What a nanobody needs to fit a plasmid stabilization protein

An aspartate sits between a phenylalanine and an arginine on one helix of our target, a plasmid stabilization protein from Pseudomonadota. It typifies this surface, where charged and oily side chains lie side by side.

The target sequence: MARIELAPEVFDDFDRFFDHIAQHDPGAAPERIGEILEAFKILTHSPLIGRPVQGGKRELVIGRATRGYVALYHYLAAIDTVFVLAVRSQREADFKRLP

The starting nanobody: EVQLVESGGGLVQPGGSLRLSCAASGFTFSDYNMYWVRQAPGKGLEWVATIFSGGDIIYYVDSVKGRFTISRDNAKKSLYLQMNSLRAEDTAVYYCARRVWDIGPGNTLPISFAYRGQGTLVTVSS

That aspartate is the target's D15, with numbering sequential along each chain rather than by an antibody scheme. Every structure here, and every rise or fall in binding, is a computational prediction that no measurement has confirmed. Mutations are always in the nanobody, and each variant is built on and compared with the current lead, the best design so far.

Variant 1 makes R99Y and N107E in the CDR3 loop. The starting design has no reliable placement on the target, so neither old residue has contacts to report. Computed binding goes down. The placement remains uncertain, leaving the cause unclear.

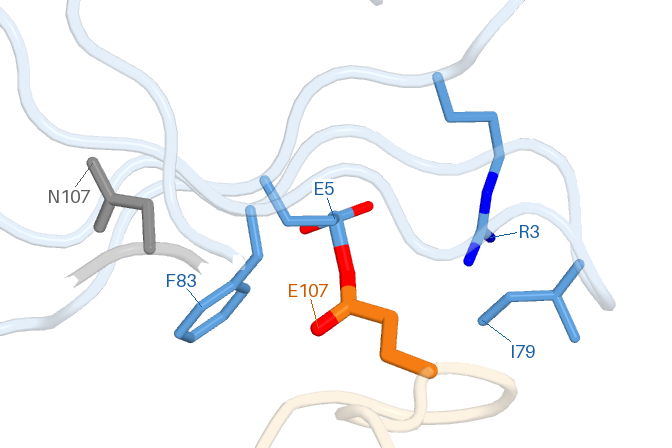
N107E near target R3, E5, I79 and F83, with the old binder overlaid on the new pose, the old side chain gray, the new one orange and target residues blue. Only one of the repeated predictions is pictured each time, with dashes for its possible hydrogen bonds; the text goes by what most predictions agree on, which may be fewer bonds.

Variant 2 pairs R99N with D102S in the same unplaced loop. The pair is predicted to diminish binding, again without a trustworthy structure to explain why.

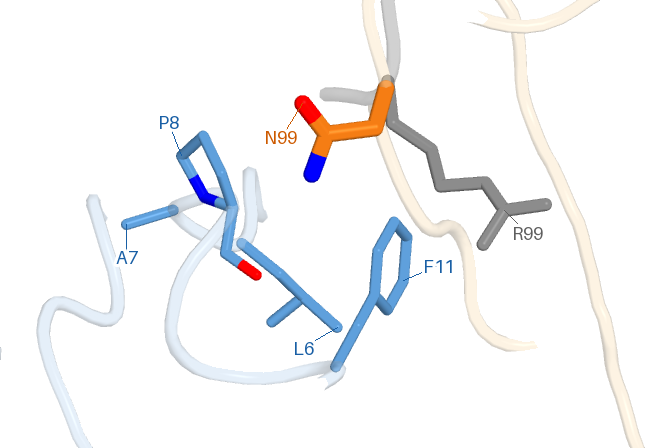
R99N near target L6, A7, P8 and F11.

Variant 3 tries N107L alone, replacing a polar residue with no known partners. Computed binding goes up, and this becomes the current lead. The nanobody now settles into a defined position, with its L107 against target F40 and K41. Leucine probably suits the aromatic ring and the lysine's hydrocarbon stem better than asparagine does.

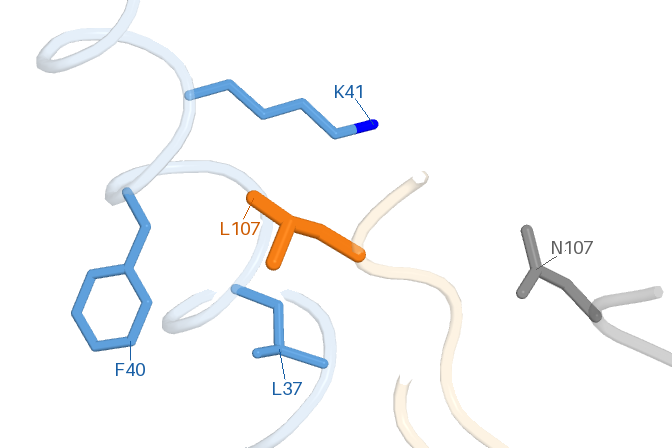
N107L beside target L37, F40 and K41.

Variant 4 combines L107P and L109H. The first leucine touches target F40 and K41, the second target P30, I33 and L37. Computed binding drops, and the complex is no longer well defined. Proline may constrain the loop and histidine may be too polar for its patch, but their effects cannot be separated.

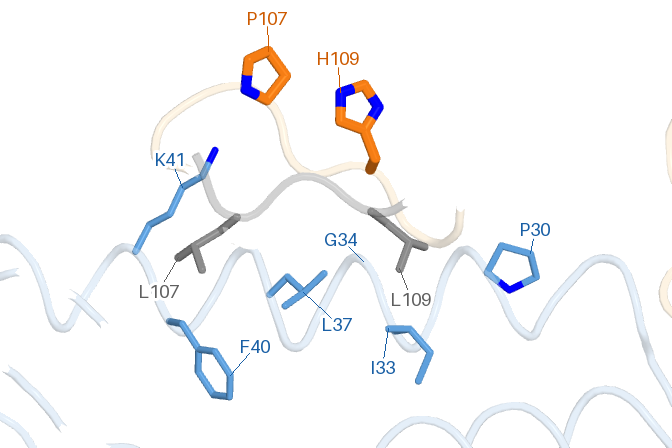
L107P and L109H with target P30, I33, G34, L37, F40 and K41.

Variant 5 makes S53K in CDR2, where the serine has no lasting contact with the target. The mutation is predicted to boost binding and joins the current lead. The lysine forms a salt bridge with target D12, apparently supplying the reach and charge that serine lacks. The nanobody's I111 also comes to rest on target F18.

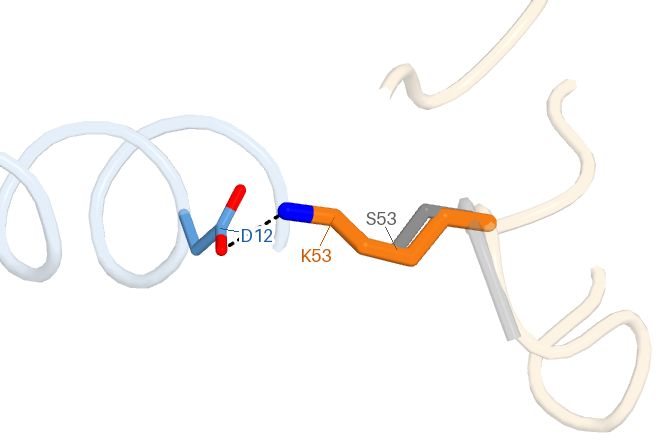
S53K beside target D12.

Variant 6 is W101Y in CDR3. The tryptophan lies against target F11, F14, D15, F18 and I33, and hydrogen-bonds to that aspartate. Computed binding goes down sharply, with no dependable docking. Tyrosine is also aromatic and can donate a hydrogen bond, so tryptophan's size and shape probably matter.

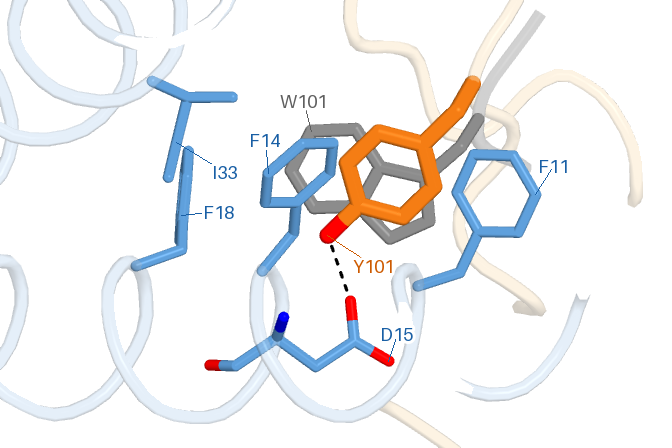
W101Y among target F11, F14, D15, F18 and I33.

Variant 7 makes T50H in CDR2, where the threonine touches and hydrogen-bonds to target D19. Computed binding falls. Histidine keeps that bond and also reaches target D15, but the nanobody's L109 leaves target P30, I33 and L37, while its P110 picks up L37. The larger side chain may shift the fit at the expense of CDR3.

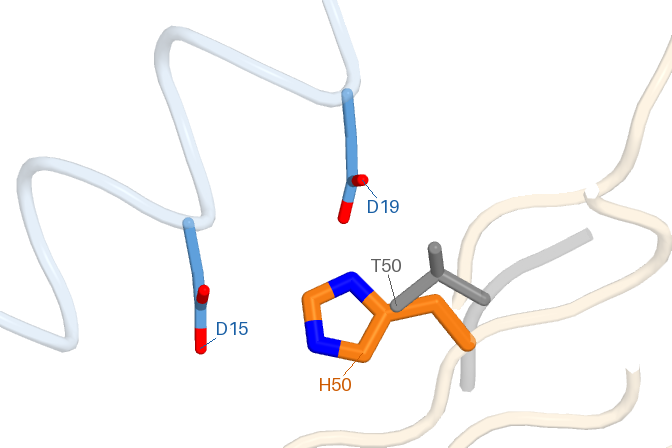
T50H beside target D15 and D19.

Variant 8 joins R99Y with L109F. The arginine forms salt bridges with target D15 and D19 and leans on F18, while the leucine covers target P30, I33 and L37. Together the mutations are predicted to diminish binding greatly, and no reliable complex emerges. Lost charge pairing is a plausible cause, though this variant isolates neither change.

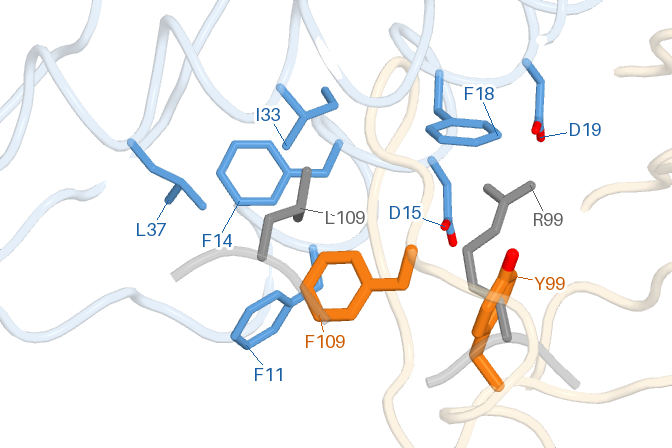
R99Y and L109F with target residues including D15, F18, D19, I33 and L37.

Variant 9, W101D, puts an acid in place of the tryptophan that sits among the target's phenylalanines. Computed binding goes down steeply, and the docking becomes uncertain. Aspartate would leave those rings uncovered and could repel target D15.

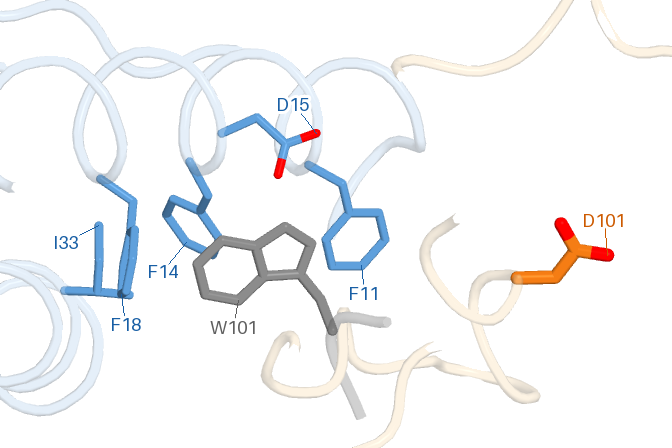
W101D with target F11, F14, D15, F18 and I33.

Variant 10 makes Y35W in CDR1 along with L107E. The tyrosine hydrogen-bonds to target D15, and the leucine now touches target I4, F40 and K41. The result is a large fall in computed binding, with no clear placement. Losing the hydroxyl, adding bulk or putting a charge on an oily patch could each contribute.

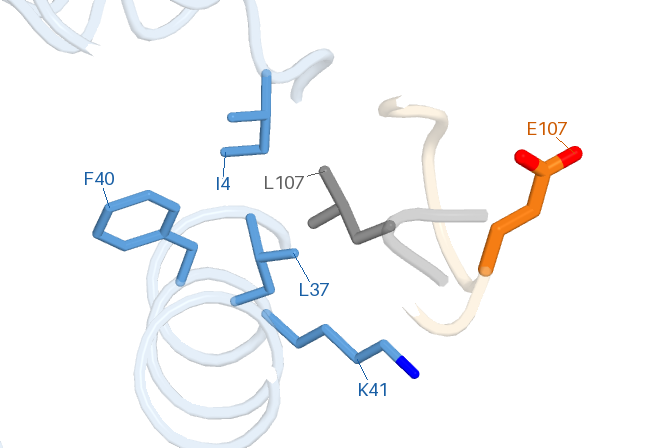
L107E near target I4, L37, F40 and K41.

Variant 11, W101M, offers a flexible, nonpolar chain to the tryptophan's aromatic neighbours. It is predicted to diminish binding severely, and its contacts cannot be assigned. Taken with the tyrosine and aspartate results, this suggests that the site favors a broad, flat ring system with a well-placed hydrogen-bond donor.

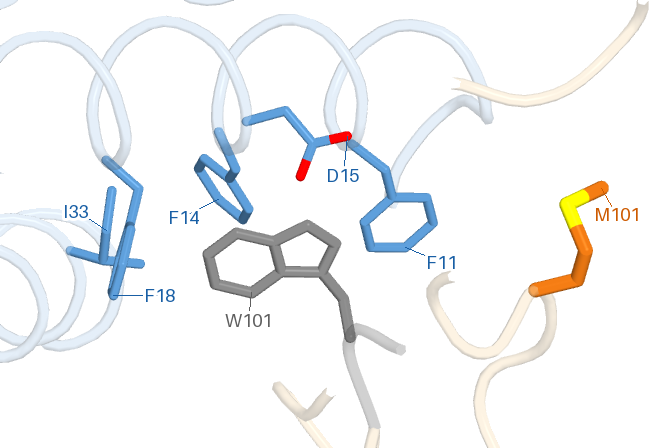
W101M with target F11, F14, D15, F18 and I33.

Variant 12 is N33K in CDR1, where the asparagine hydrogen-bonds to target D12 and D15. Computed binding plunges, and the nanobody has no settled position. A positive charge near acids sounds attractive, but lysine may be too long for a spot that a compact amide fits.

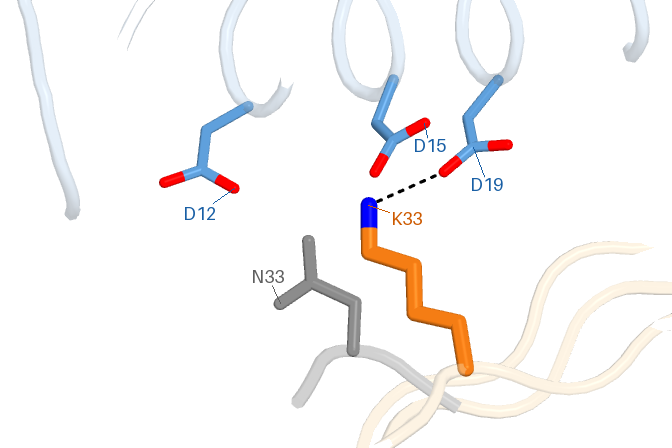
N33K near target D12, D15 and D19.

Variant 13 makes R99H, changing only the arginine that spans target D15 and D19. Computed binding goes far down, leaving no credible arrangement. Histidine is shorter and mostly uncharged at neutral pH, so it probably cannot replace those salt bridges.

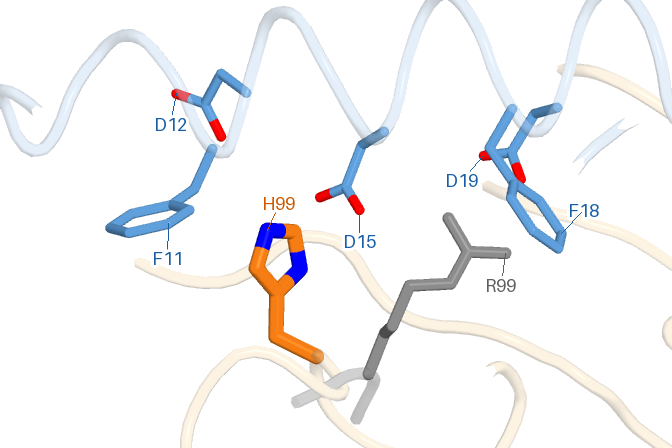
R99H with target F11, D12, D15, F18 and D19.

Variant 14 combines F52K and R99K. The CDR2 phenylalanine rests on target D15 and R16, and the arginine engages target D15, F18 and D19. The pair is predicted to diminish binding. The nanobody's K52 forms a salt bridge with target D19 and its K99 with target D15, but its N33 and Y35 lose hydrogen bonds to target D12 and D15, respectively. Framework contacts shift as well. Matching the charges seems insufficient when the surrounding geometry changes.

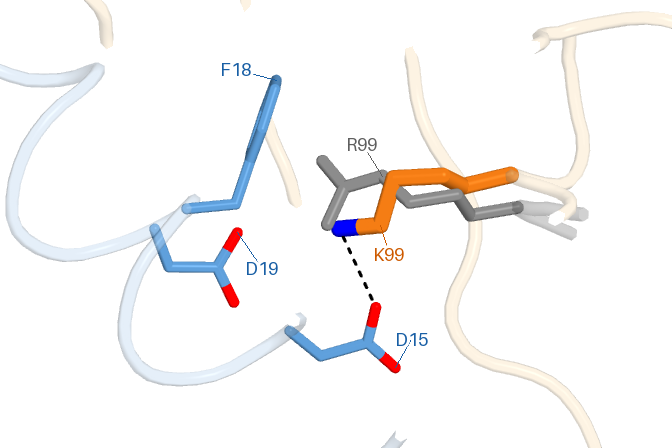
R99K beside target D15, F18 and D19.

Variant 15, L107I, swaps the leucine on target I4, F40 and K41 for its isomer. Computed binding goes down. The isoleucine holds no consistent contact, although the nanobody's I103 gains one with target F11. Branching closer to the backbone may keep the side chain from reaching its patch.

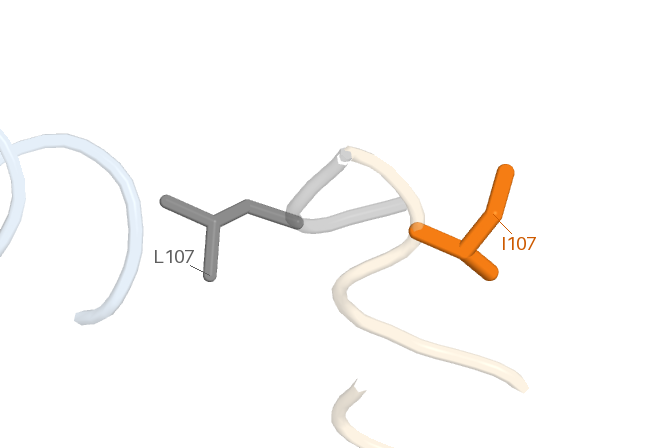
L107I, with no target residue near enough to draw.

Variant 16 tests R99N alone, at the arginine that pairs with target D15 and D19. Computed binding drops heavily, and the complex is poorly defined. As with histidine, a lack of reach and positive charge is the likely reason.

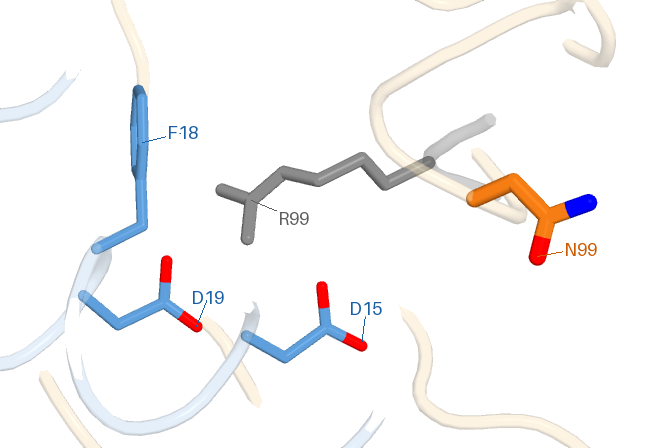
R99N with target D15, F18 and D19.

Variant 17 makes L109F and P110K. The leucine lies on target P30, I33 and L37, while the proline has no stable partner. The pair is predicted to boost binding greatly and is carried into the current lead. Phenylalanine keeps the leucine's contacts and adds target G34, whereas the lysine makes no persistent contact. A glycine leaves room on a helix surface that a ring could fill, but replacing proline may also relax the loop, so neither mutation earns sole credit.

Nearby contacts adjust too. The nanobody's I103 trades target F14 and L37 for F11, its L107 gains target L37, and its W101 stops packing against target D15 while keeping the hydrogen bond.

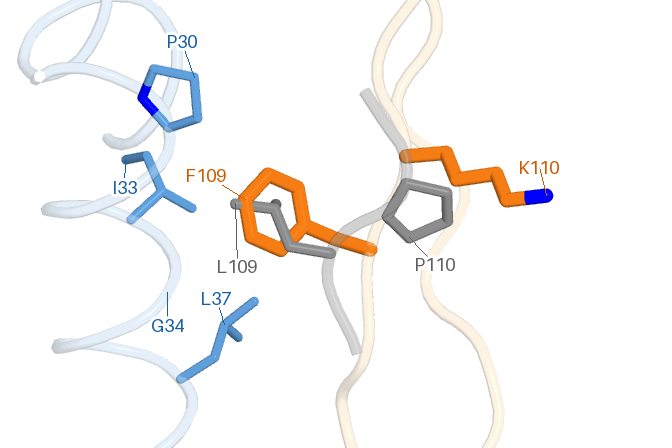
L109F and P110K with target P30, I33, G34 and L37.

Variant 18 pairs G106S with L107K. The glycine's backbone hydrogen-bonds to target K41, and the leucine touches target L37 and K41. Computed binding declines. Serine only grazes target K41, the new lysine finds no regular partner, and the nanobody's I103 moves from target L6 to L37. Charge repulsion or the loss of glycine's flexibility may be responsible.

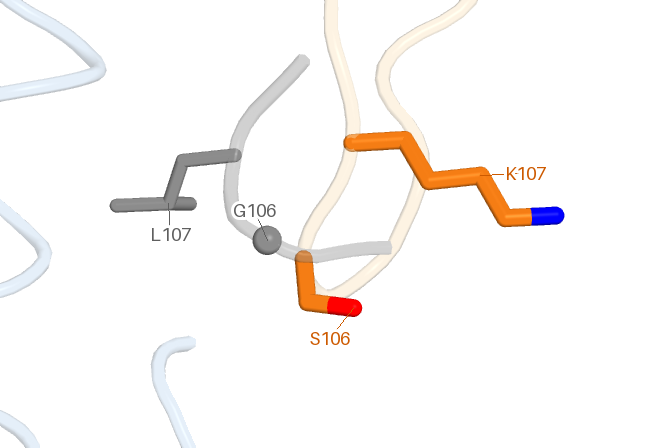
G106S and L107K, with no target residue near enough to draw.

The best design overall is variant 17, which carries S53K, N107L, L109F and P110K. Its computed binding is far above that of the start, and its interface is predicted with confidence.

Its sequence: EVQLVESGGGLVQPGGSLRLSCAASGFTFSDYNMYWVRQAPGKGLEWVATIFKGGDIIYYVDSVKGRFTISRDNAKKSLYLQMNSLRAEDTAVYYCARRVWDIGPGLTFKISFAYRGQGTLVTVSS

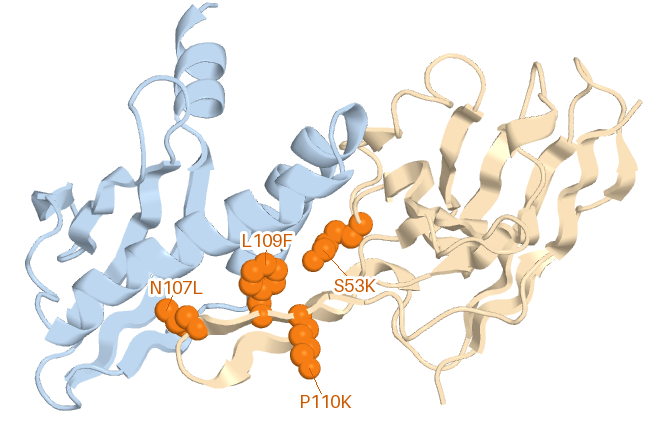
The whole final complex, with the target pale blue, the nanobody pale orange and side chains that differ from the start as orange spheres.

The predictions favor a binder that answers the target's acidic D12, D15 and D19 with well-fitted partners: arginine at 99, lysine at 53, and hydrogen bonds from N33, Y35 and T50. The nanobody's W47, F52 and Y59 lie along the same helix, and its framework D62 and K65 bond to target Q23, though none of these is tested alone.

On the oily surface, the predictions favor tryptophan at 101 against target F11, F14, F18 and I33, supported by the nanobody's I103 and I111. They also favor leucine at 107 beside target L37 and K41, and phenylalanine at 109 over target P30, I33, G34 and L37, accompanied by lysine at 110. They argue against shrinking the nanobody's W101, neutralizing its R99, enlarging its N33 or T50, or putting a charge at 107. Even similar side chains deserve caution, since tyrosine for tryptophan at 101 and isoleucine for leucine at 107 both lower computed binding.